# Side-chain swaps in a minibinder for a bacterial antiterminator

The surface covered by this binder was built from strands, loops and short stretches of helix, with greasy side chains lying among charged and polar ones. It belongs to the glycerol-3-phosphate responsive antiterminator from Eubacteriales.

The target sequence: MIRFKHPTVIAAVRTDADFASALTSESRLIFDLMPSIRKVKERTDRAHQAGKRLFLHMDLVEGIGKDAAGLEYVREQGADGIISTRAGMIRPAKETGLLTVQRFFMVDSQSVRTAEETLKTTRADMIEVMPGLLPKVIEKLAVSGRTPVIAGGLIETVEEIRAAFAAGASAVSTAKVELWKNFARLTENVTADD

The starting design, a helical minibinder of 94 residues: DRIAELYLRFLEDDDKEALIEAIRLLGRRYGRRGGRFSPEELRRVLREEQRRFRRWARRHRGDEYTEEQIDYMARAEPVVYRKGLRIVAEADAQ

Predicted complex (target, then binder):
């Protein structure tokens, strides 16, 4: 089970170049946004060699079935977890032993309530909210539940990261390589320490 | 509707290049190359694009998303497109 002792930044990657940058970054968790049957084993092995966890976004995965067999395959290749917008992927992934991030599109209180109802059945390990730029949405979700909240999508600046953390996000997911470093500056909080 | 398809690809996969392409197509659809809309024009454009997205998504992705989910994605367009327009404008200024 992933626990965020301190707010953290997740490296969201699409290209081989960005994946290589993530391996040497401060991020301990990598989201592979374009997983491929040709790359899952290699990327998983490299992430683990670098002391990092790798989650695979399954909604548009290349060459792997978006079904129980595909989930078993990525688990066997060593993937730590998956990300999906679809409840139908989350429940089987949990049964396979994968950690799960359910991605939700949220802009208001009604979408938060709908997501909370969905989570009662999927029981995802983490929630990613899209877009990650709406602090009041993040606040409502973080206050009402025990599930860690990841703010994702369109986060391009330090100030946007800080706003998400101040709103109660446990983590921020960003594709902006420049933000995968200097976490102390990004997470200036009264949190304890290690 | 190619713009709707790119927008959904962005939402599902965090594909920033798809968003950039959608923004450029948006400019062409409404005769504003570079995506330079006045605030009034943008509000009107985003209302129309939300309608187009709802129609397209119901037809093409209705077996994957409920009506409520499609509506949430459409209502996120103003936030997403306003940020995307700034990203494109900054890239073009360099």
């Amino acid at each position: 089970m992933i626990r965020f002792k301190h707010p953290t930044v997740i490296a969201a990657v699409r290209t081989d170049a960005d994946f290589a940058s993530a391996l040497t970054s401060e991020s301990r968790l990598i989201f592979d946004l374009m997983p491929s049957i040709r790359k899952v084993k290699e990327r998983t092995d490299r992430a683990h060699q670098a002391g990092k966890r790798l989650f695979l976004h399954m909604d548009l995965v290349e060459g792997i079935g978006k079904d129980a067999a595909g989930l078993e395959y990525v688990r066997e290749q060593g993937a730590d977890g998956i990300i999906s917008t679809r409840a139908g992927m989350i429940r089987p992934a949990k049964e396979t032993g994968l950690l799960t991030v359910q991605r939700f599109f949220m802009v208001d209180s009604q979408s938060v309530r709908t997501a909370e109802e969905t989570l009662k059945t999927t029981r995802a390990d983490m929630i990613e909210v899209m877009p990650g730029l709406l602090p009041k949405v993040i606040e409502k979700l973080a206050v009402s539940g025990r599930t860690p909240v990841i703010a994702g999508g369109l986060i391009e600046t330090v100030e946007e990261i800080r706003a998400a953390f101040a709103a109660g996000a446990s983590a921020v997911s960003t594709a902006k390589v420049e933000l995968w470093k200097n976490f102390a500056r990004l997470t200036e909080n009264v949190t304890a320490d290690d | 509707d190619r713009i709707a398809e790119l927008y959904l690809r962005f939402l599902e996969d965090d594909d920033k290049e798809a968003l950039i392409e959608a923004i450029r197509l948006l400019g062409r659809r409404y005769g504003r190359r570079g995506g330079r809309f006045s605030p009034e024009e943008l509000r009107r454009v985003l209302r129309e694009e939300q309608r187009r997205f709802r129609r397209w998504a119901r037809r093409h992705r209705g077996d994957e998303y409920t009506e409520e989910q499609i509506d949430y994605m459409a209502r996120a367009e103003p936030v997403v497109y306003r940020k995307g327009l700034r990203i494109v404008a900054e890239a073009d200024a360099q």

All structures and binding changes here were computed by a model, and none was measured. In each trial, a script applied one or two swaps to the best design so far, and the variant was compared with that design. Swaps always name binder residues.

## Y72F + R75M

Following Y72F + R75M, predicted binding to the target was reduced. Both positions lay on the binder's fourth helix. Y72 had rested against target Q110, S111 and T114, hydrogen bonding to T114 and the Q110 backbone, while binder R75 had formed a salt bridge with target D108. The swaps removed a hydroxyl and a positive charge together, and the variant could not be placed reliably, so neither could be blamed alone.

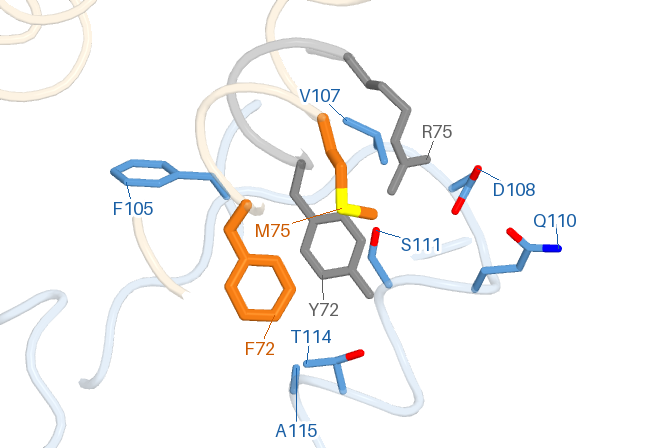
Y72F + R75M near target D108, Q110, S111 and T114, with old side chains in gray, new ones in orange and target residues in blue. The close-ups each come from a single predicted structure, whose polar contacts are dashed; a bond that most other predictions lack is treated as absent in the text.

## K83I

Against the target, the K83I variant was predicted to perform worse than the best design so far. Farther along helix 4, K83 had lain against target L133, L154 and E156 and paired its charge with target E160. Isoleucine offers hydrocarbon but lacks lysine's reach and charge. Losing the salt bridge was a plausible cause, although the variant's position on the target was uncertain.

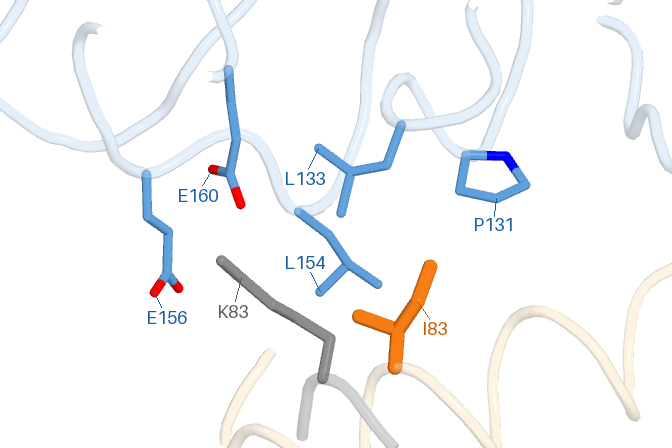
K83I beside target L133, L154, E156 and E160.

## D14N + D15M

D14N + D15M likely disfavored complex formation, according to the model. In the loop after the binder's first helix, D14 had touched target L33, and D15 had made a salt bridge with target R14. Removing two negative charges near an arginine may have weakened the attraction, but there was no dependable structure in which to check.

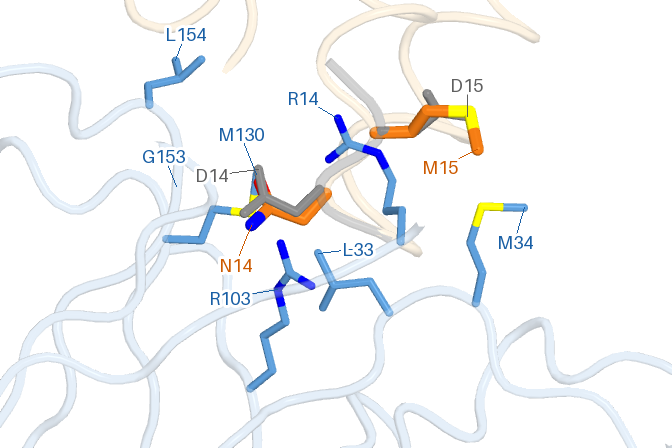
D14N + D15M near target R14, L33, M34 and R103.

## L11K

After L11K, computed binding was weaker. On helix 1, L11 had nestled against target F105 and M130, with a backbone hydrogen bond to target R103. The model did not settle on a placement for the variant. Burying a charge is costly, so lysine probably suited these nonpolar neighbors poorly.

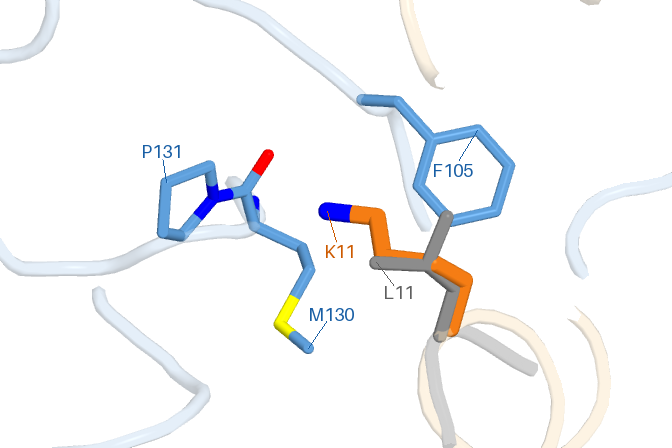
L11K, laid onto the earlier design's pose, with target F105, M130 and P131.

## R75D

The R75D variant fared worse in the prediction than the best design so far, which was still the starting sequence. The arginine that had paired with target D108 became a short acid, presumably turning attraction into repulsion. Its new contacts could not be read with confidence, but this single swap showed that position 75 mattered on its own.

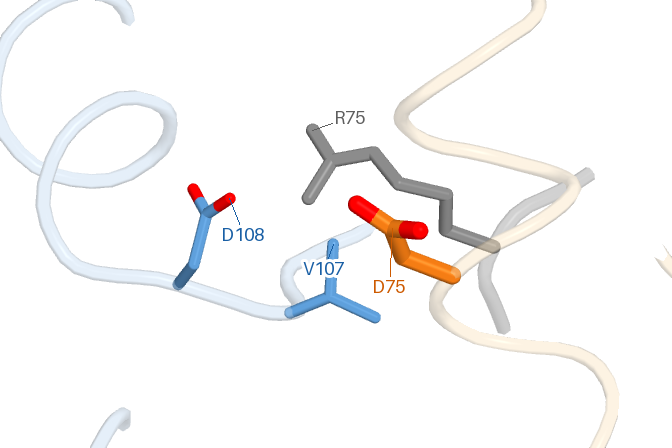
R75D with target V107 and D108.

## Y72V

Y72V was predicted to favor complex formation strongly, and it was carried forward. Valine gave up tyrosine's hydrogen bonds to target Q110 and T114, kept contact with target S111 and gained target F105. Elsewhere, binder D13 acquired a salt bridge with target R14, while binder D14 left target L33.

A compact nonpolar group against the phenylalanine ring apparently served better than a bulky aromatic with polar contacts. Hydrogen bonds can add little when their partners must first give up water.

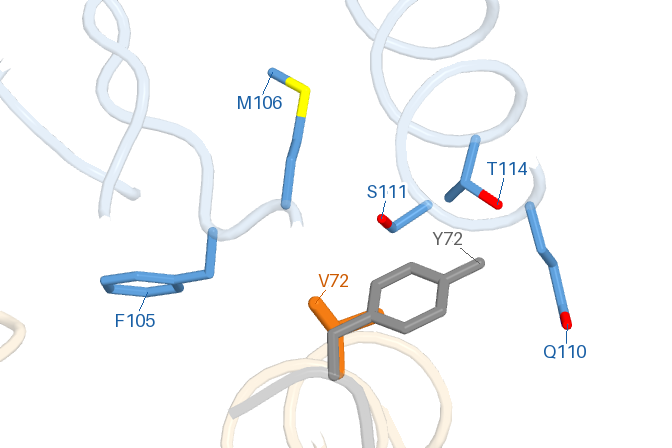
Y72V among target F105, M106, Q110, S111 and T114.

## G84A

Following G84A, predicted binding fell sharply. Neither residue at this helix 4 position made a lasting contact with the target, yet binder V79 lost its hold on target P131 and L134. The extra methyl group may have shifted how the helix sat, an indirect effect that the contacts alone could not establish.

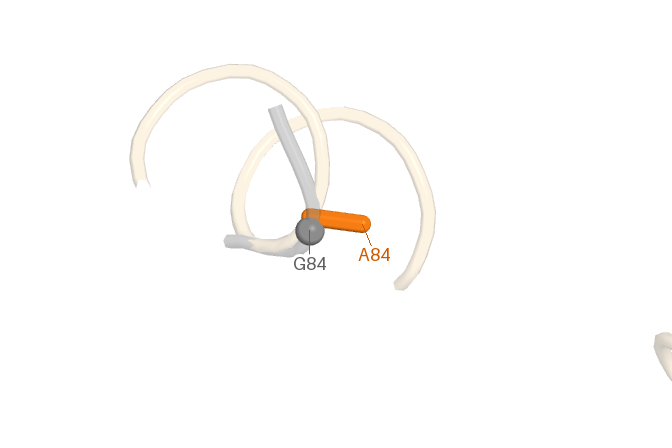
G84A, with no target residue close enough to be drawn.

## E12W

In the model, the E12W variant performed worse than the best design so far. On helix 1, E12 had made a backbone hydrogen bond to target H57, whereas tryptophan leaned on target T85 and F105. Its neighbors lost ground: binder L11 parted from target R103 and M130, and binder D13 lost its salt bridge with target R14. Making room for the large ring seemed to cost more than its contacts returned.

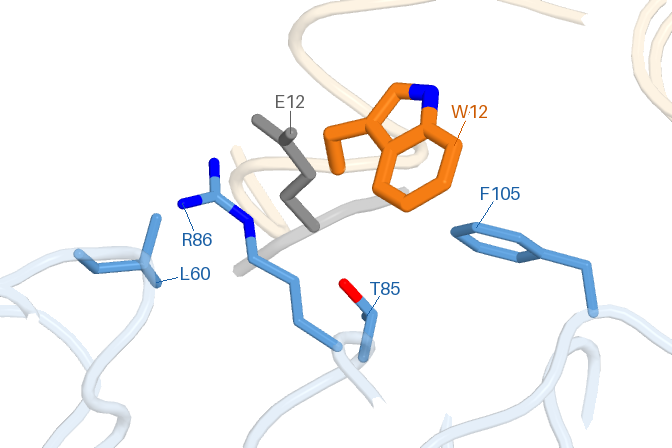
E12W near target L60, T85, R86 and F105.

## L19Y + V72I

L19Y + V72I was expected to disfavor complex formation by a wide margin. On helix 2, L19 had grazed target L154, and tyrosine found no regular partner. Isoleucine at binder position 72 met target F105 and S111 just as valine had, while binder L11 lost its backbone hydrogen bond to target R103. Both swaps added bulk, but these modest contact changes did not explain so large a drop or reveal which swap caused it.

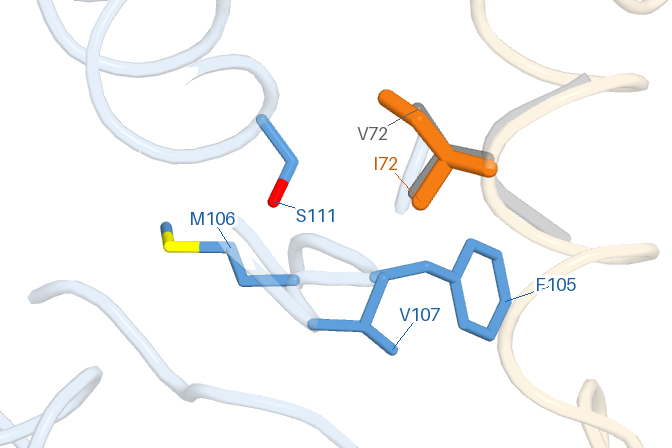
V72I with target F105, M106, V107 and S111.

## A76T

With A76T, predicted binding was essentially unaltered. The helix 4 alanine had only brushed target V107. Threonine made fuller contact with target V107 and P131, and binder D14 gained a salt bridge with target R103. The added contacts brought no clear benefit, perhaps because partly burying a hydroxyl offset them, and alanine stayed.

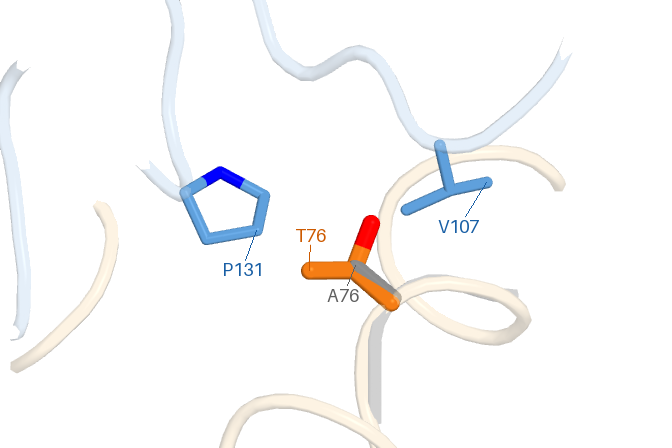
A76T beside target V107 and P131.

## D13L

The D13L variant was predicted to perform far better than the best design so far, and the swap joined Y72V. This helix 1 aspartate had touched target L60 and held target R14 through both a salt bridge and a backbone hydrogen bond. Leucine kept the backbone bond and settled against target R14, L33, M34 and L60. Covering that largely hydrophobic patch probably outweighed the lost charge pair.

The surroundings changed too. Binder D14 gained contact with target A175, including a hydrogen bond to its backbone, and binder E12 traded its bond to target H57 for contact with target L60. Binder E64 lost its salt bridge with target R86.

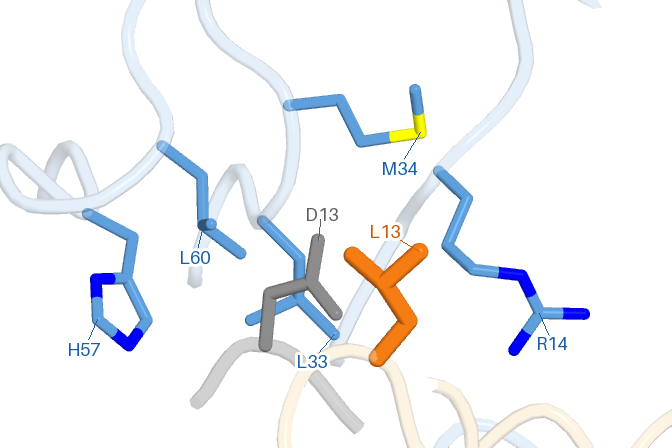
D13L among target R14, L33, M34, H57 and L60.

## K16Y

K16Y likely left complex formation unaffected, judging by the model. On helix 2, K16 had formed a salt bridge with target E156 while sitting near the like charge of target K176. Tyrosine still touched target E156 and hydrogen bonded to the backbone of target L154, and binder V72 reached target M106. The gains and losses appeared to cancel, so lysine remained.

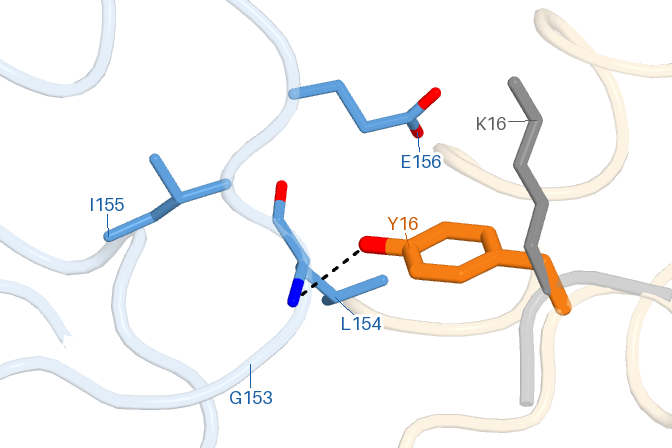
K16Y near target G153, L154, I155 and E156.

## F10Y + E64M

Following F10Y + E64M, computed binding was about the same, and neither swap was kept. On helix 1, F10 had lain against target M130 and L154. Tyrosine lost the former and added a hydrogen bond to the backbone of the latter. On helix 3, position 64 stayed marginal, skimming target R86 as glutamate and target D59, L60 and R86 as methionine.

Other changes were mixed. Binder E12 gained a backbone bond to target R103, for example, while binder A76 and V79 drew away from target P131.

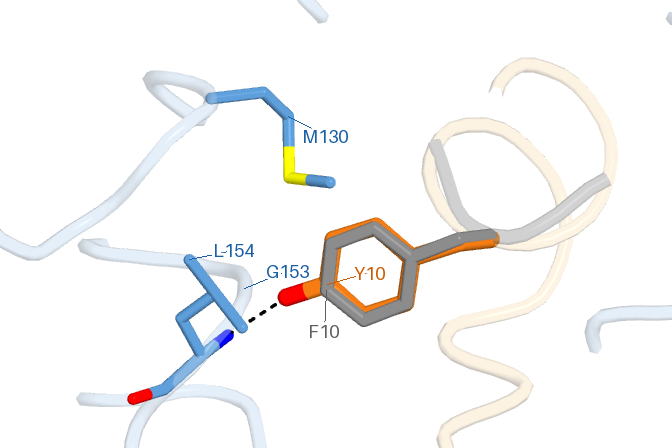
F10Y with target M130, G153 and L154.

## R75W

Against the target, the R75W variant was modelled as far worse than the best design so far. Tryptophan lay across target V107 and D108 but could not replace arginine's salt bridge with that aspartate. Despite some new contacts elsewhere, binder L13 lost target L33, and binder D14 lost target A175. Together with R75D, this suggested that position 75 needed its positive charge more than extra contact area.

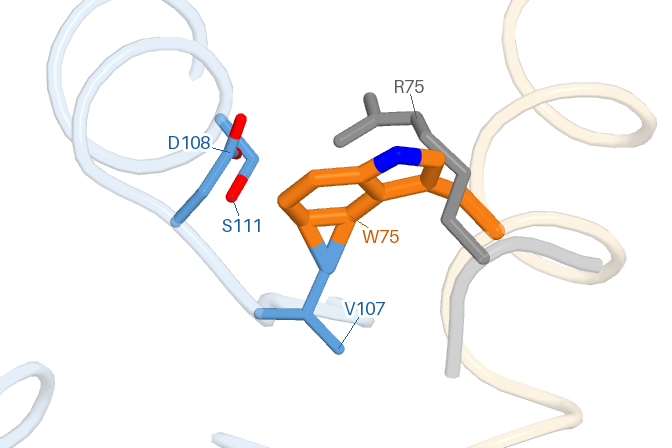
R75W beside target V107, D108 and S111.

## F10S + I87L

F10S + I87L was predicted to favor complex formation, and both swaps were carried forward. Each reduced direct contact. Serine only skimmed target L154, where phenylalanine had covered target M130 and L154, and leucine on helix 4 met target E156 more lightly than isoleucine had.

Meanwhile, binder D14 gained contact with target G153 and a hydrogen bond to the backbone of target L154. The backbone bond to target R103 passed from binder L11 to E12, and binder K16 no longer sat close to target K176. A smaller residue at position 10 may have let the nearby loop settle, but neither swap was tested alone.

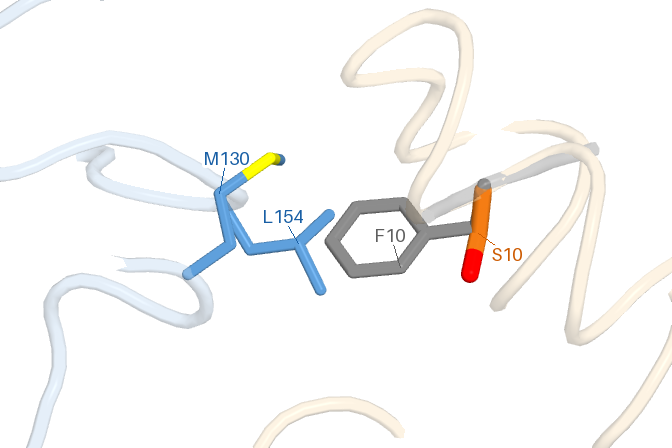
F10S near target M130 and L154.

## R59E + A76S

After R59E + A76S, predicted binding was much as before, and the pair was set aside. Position 59, on helix 3, had no persistent target contact with either charge. Serine at binder position 76 touched target V107 as alanine now did. As with A76T, this site appeared to tolerate a small polar side chain without gaining from it.

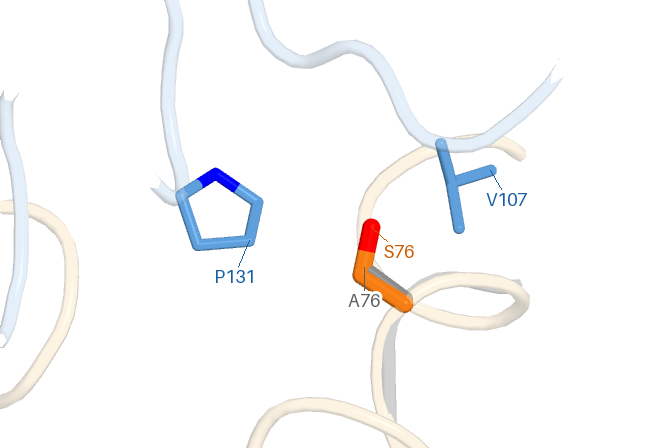
A76S with target V107 and P131.

## L19F + E64A

The L19F + E64A variant performed worse in the model than the best design so far. Phenylalanine rested on target L154, as leucine by now did, and binder position 64 stayed at the fringe of target R86. Binder V79 lost contact with target L133. Both trials with an aromatic at position 19 had gone badly, hinting at crowding, but each included a second swap.

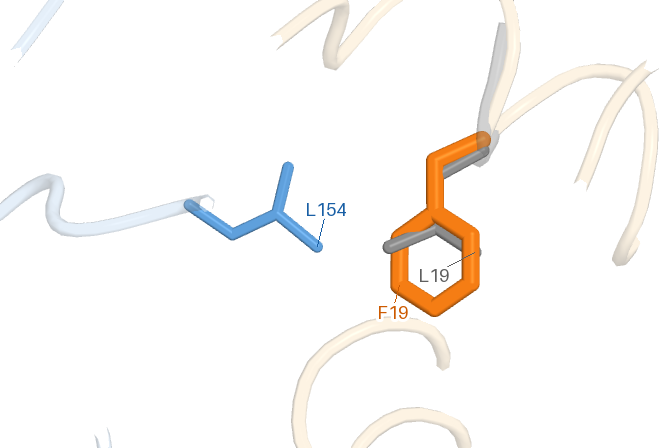
L19F beside target L154.

## The resulting design

The best design overall carried F10S + D13L + Y72V + I87L. Its predicted binding was far better than that of the start, and its interface was modelled with confidence.

Its sequence: DRIAELYLRSLELDDKEALIEAIRLLGRRYGRRGGRFSPEELRRVLREEQRRFRRWARRHRGDEYTEEQIDVMARAEPVVYRKGLRLVAEADAQ

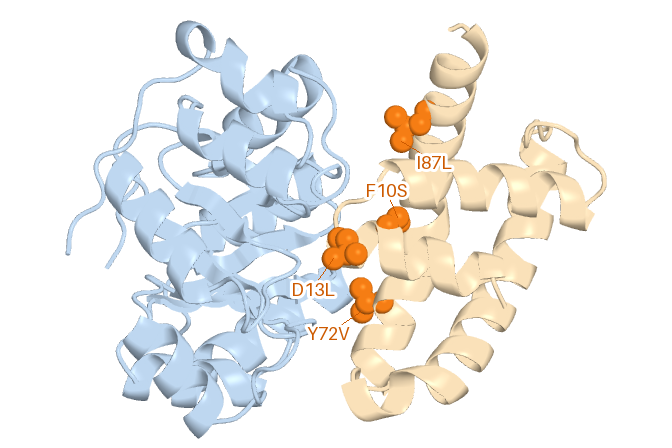
The whole final complex, with the target in pale blue, the binder in pale orange and the side chains that differ from the start as orange spheres.

## What this target wants from a binder

The predictions favored aliphatic side chains on two hydrophobic patches: leucine at binder position 13 against target L33, M34 and L60, and valine at binder position 72 against target F105, M106 and S111. Binder L11 and M73 also covered target F105, while binder V79 and V80 extended the nonpolar contact to target P131, L133 and L134.

Around those patches, the model preferred long, positive side chains facing acids, with binder R75 paired to target D108 and binder K83 to target E160. It also favored keeping the binder's acidic D14 and D15 near target R14. Binder position 16 accepted lysine or tyrosine, and position 76 accepted alanine, serine or threonine. Serine at binder position 10 and leucine at 87 were supported only as a pair.

On the binder, the predictions argued against lysine at 11, tryptophan at 12, removing the positive charge at 75 or 83, and enlarging G84 even to alanine. Aromatics at 19 were suspect, with less certainty. Extra contacts alone were a poor guide to predicted binding, because a side chain that gained partners could cost other residues theirs.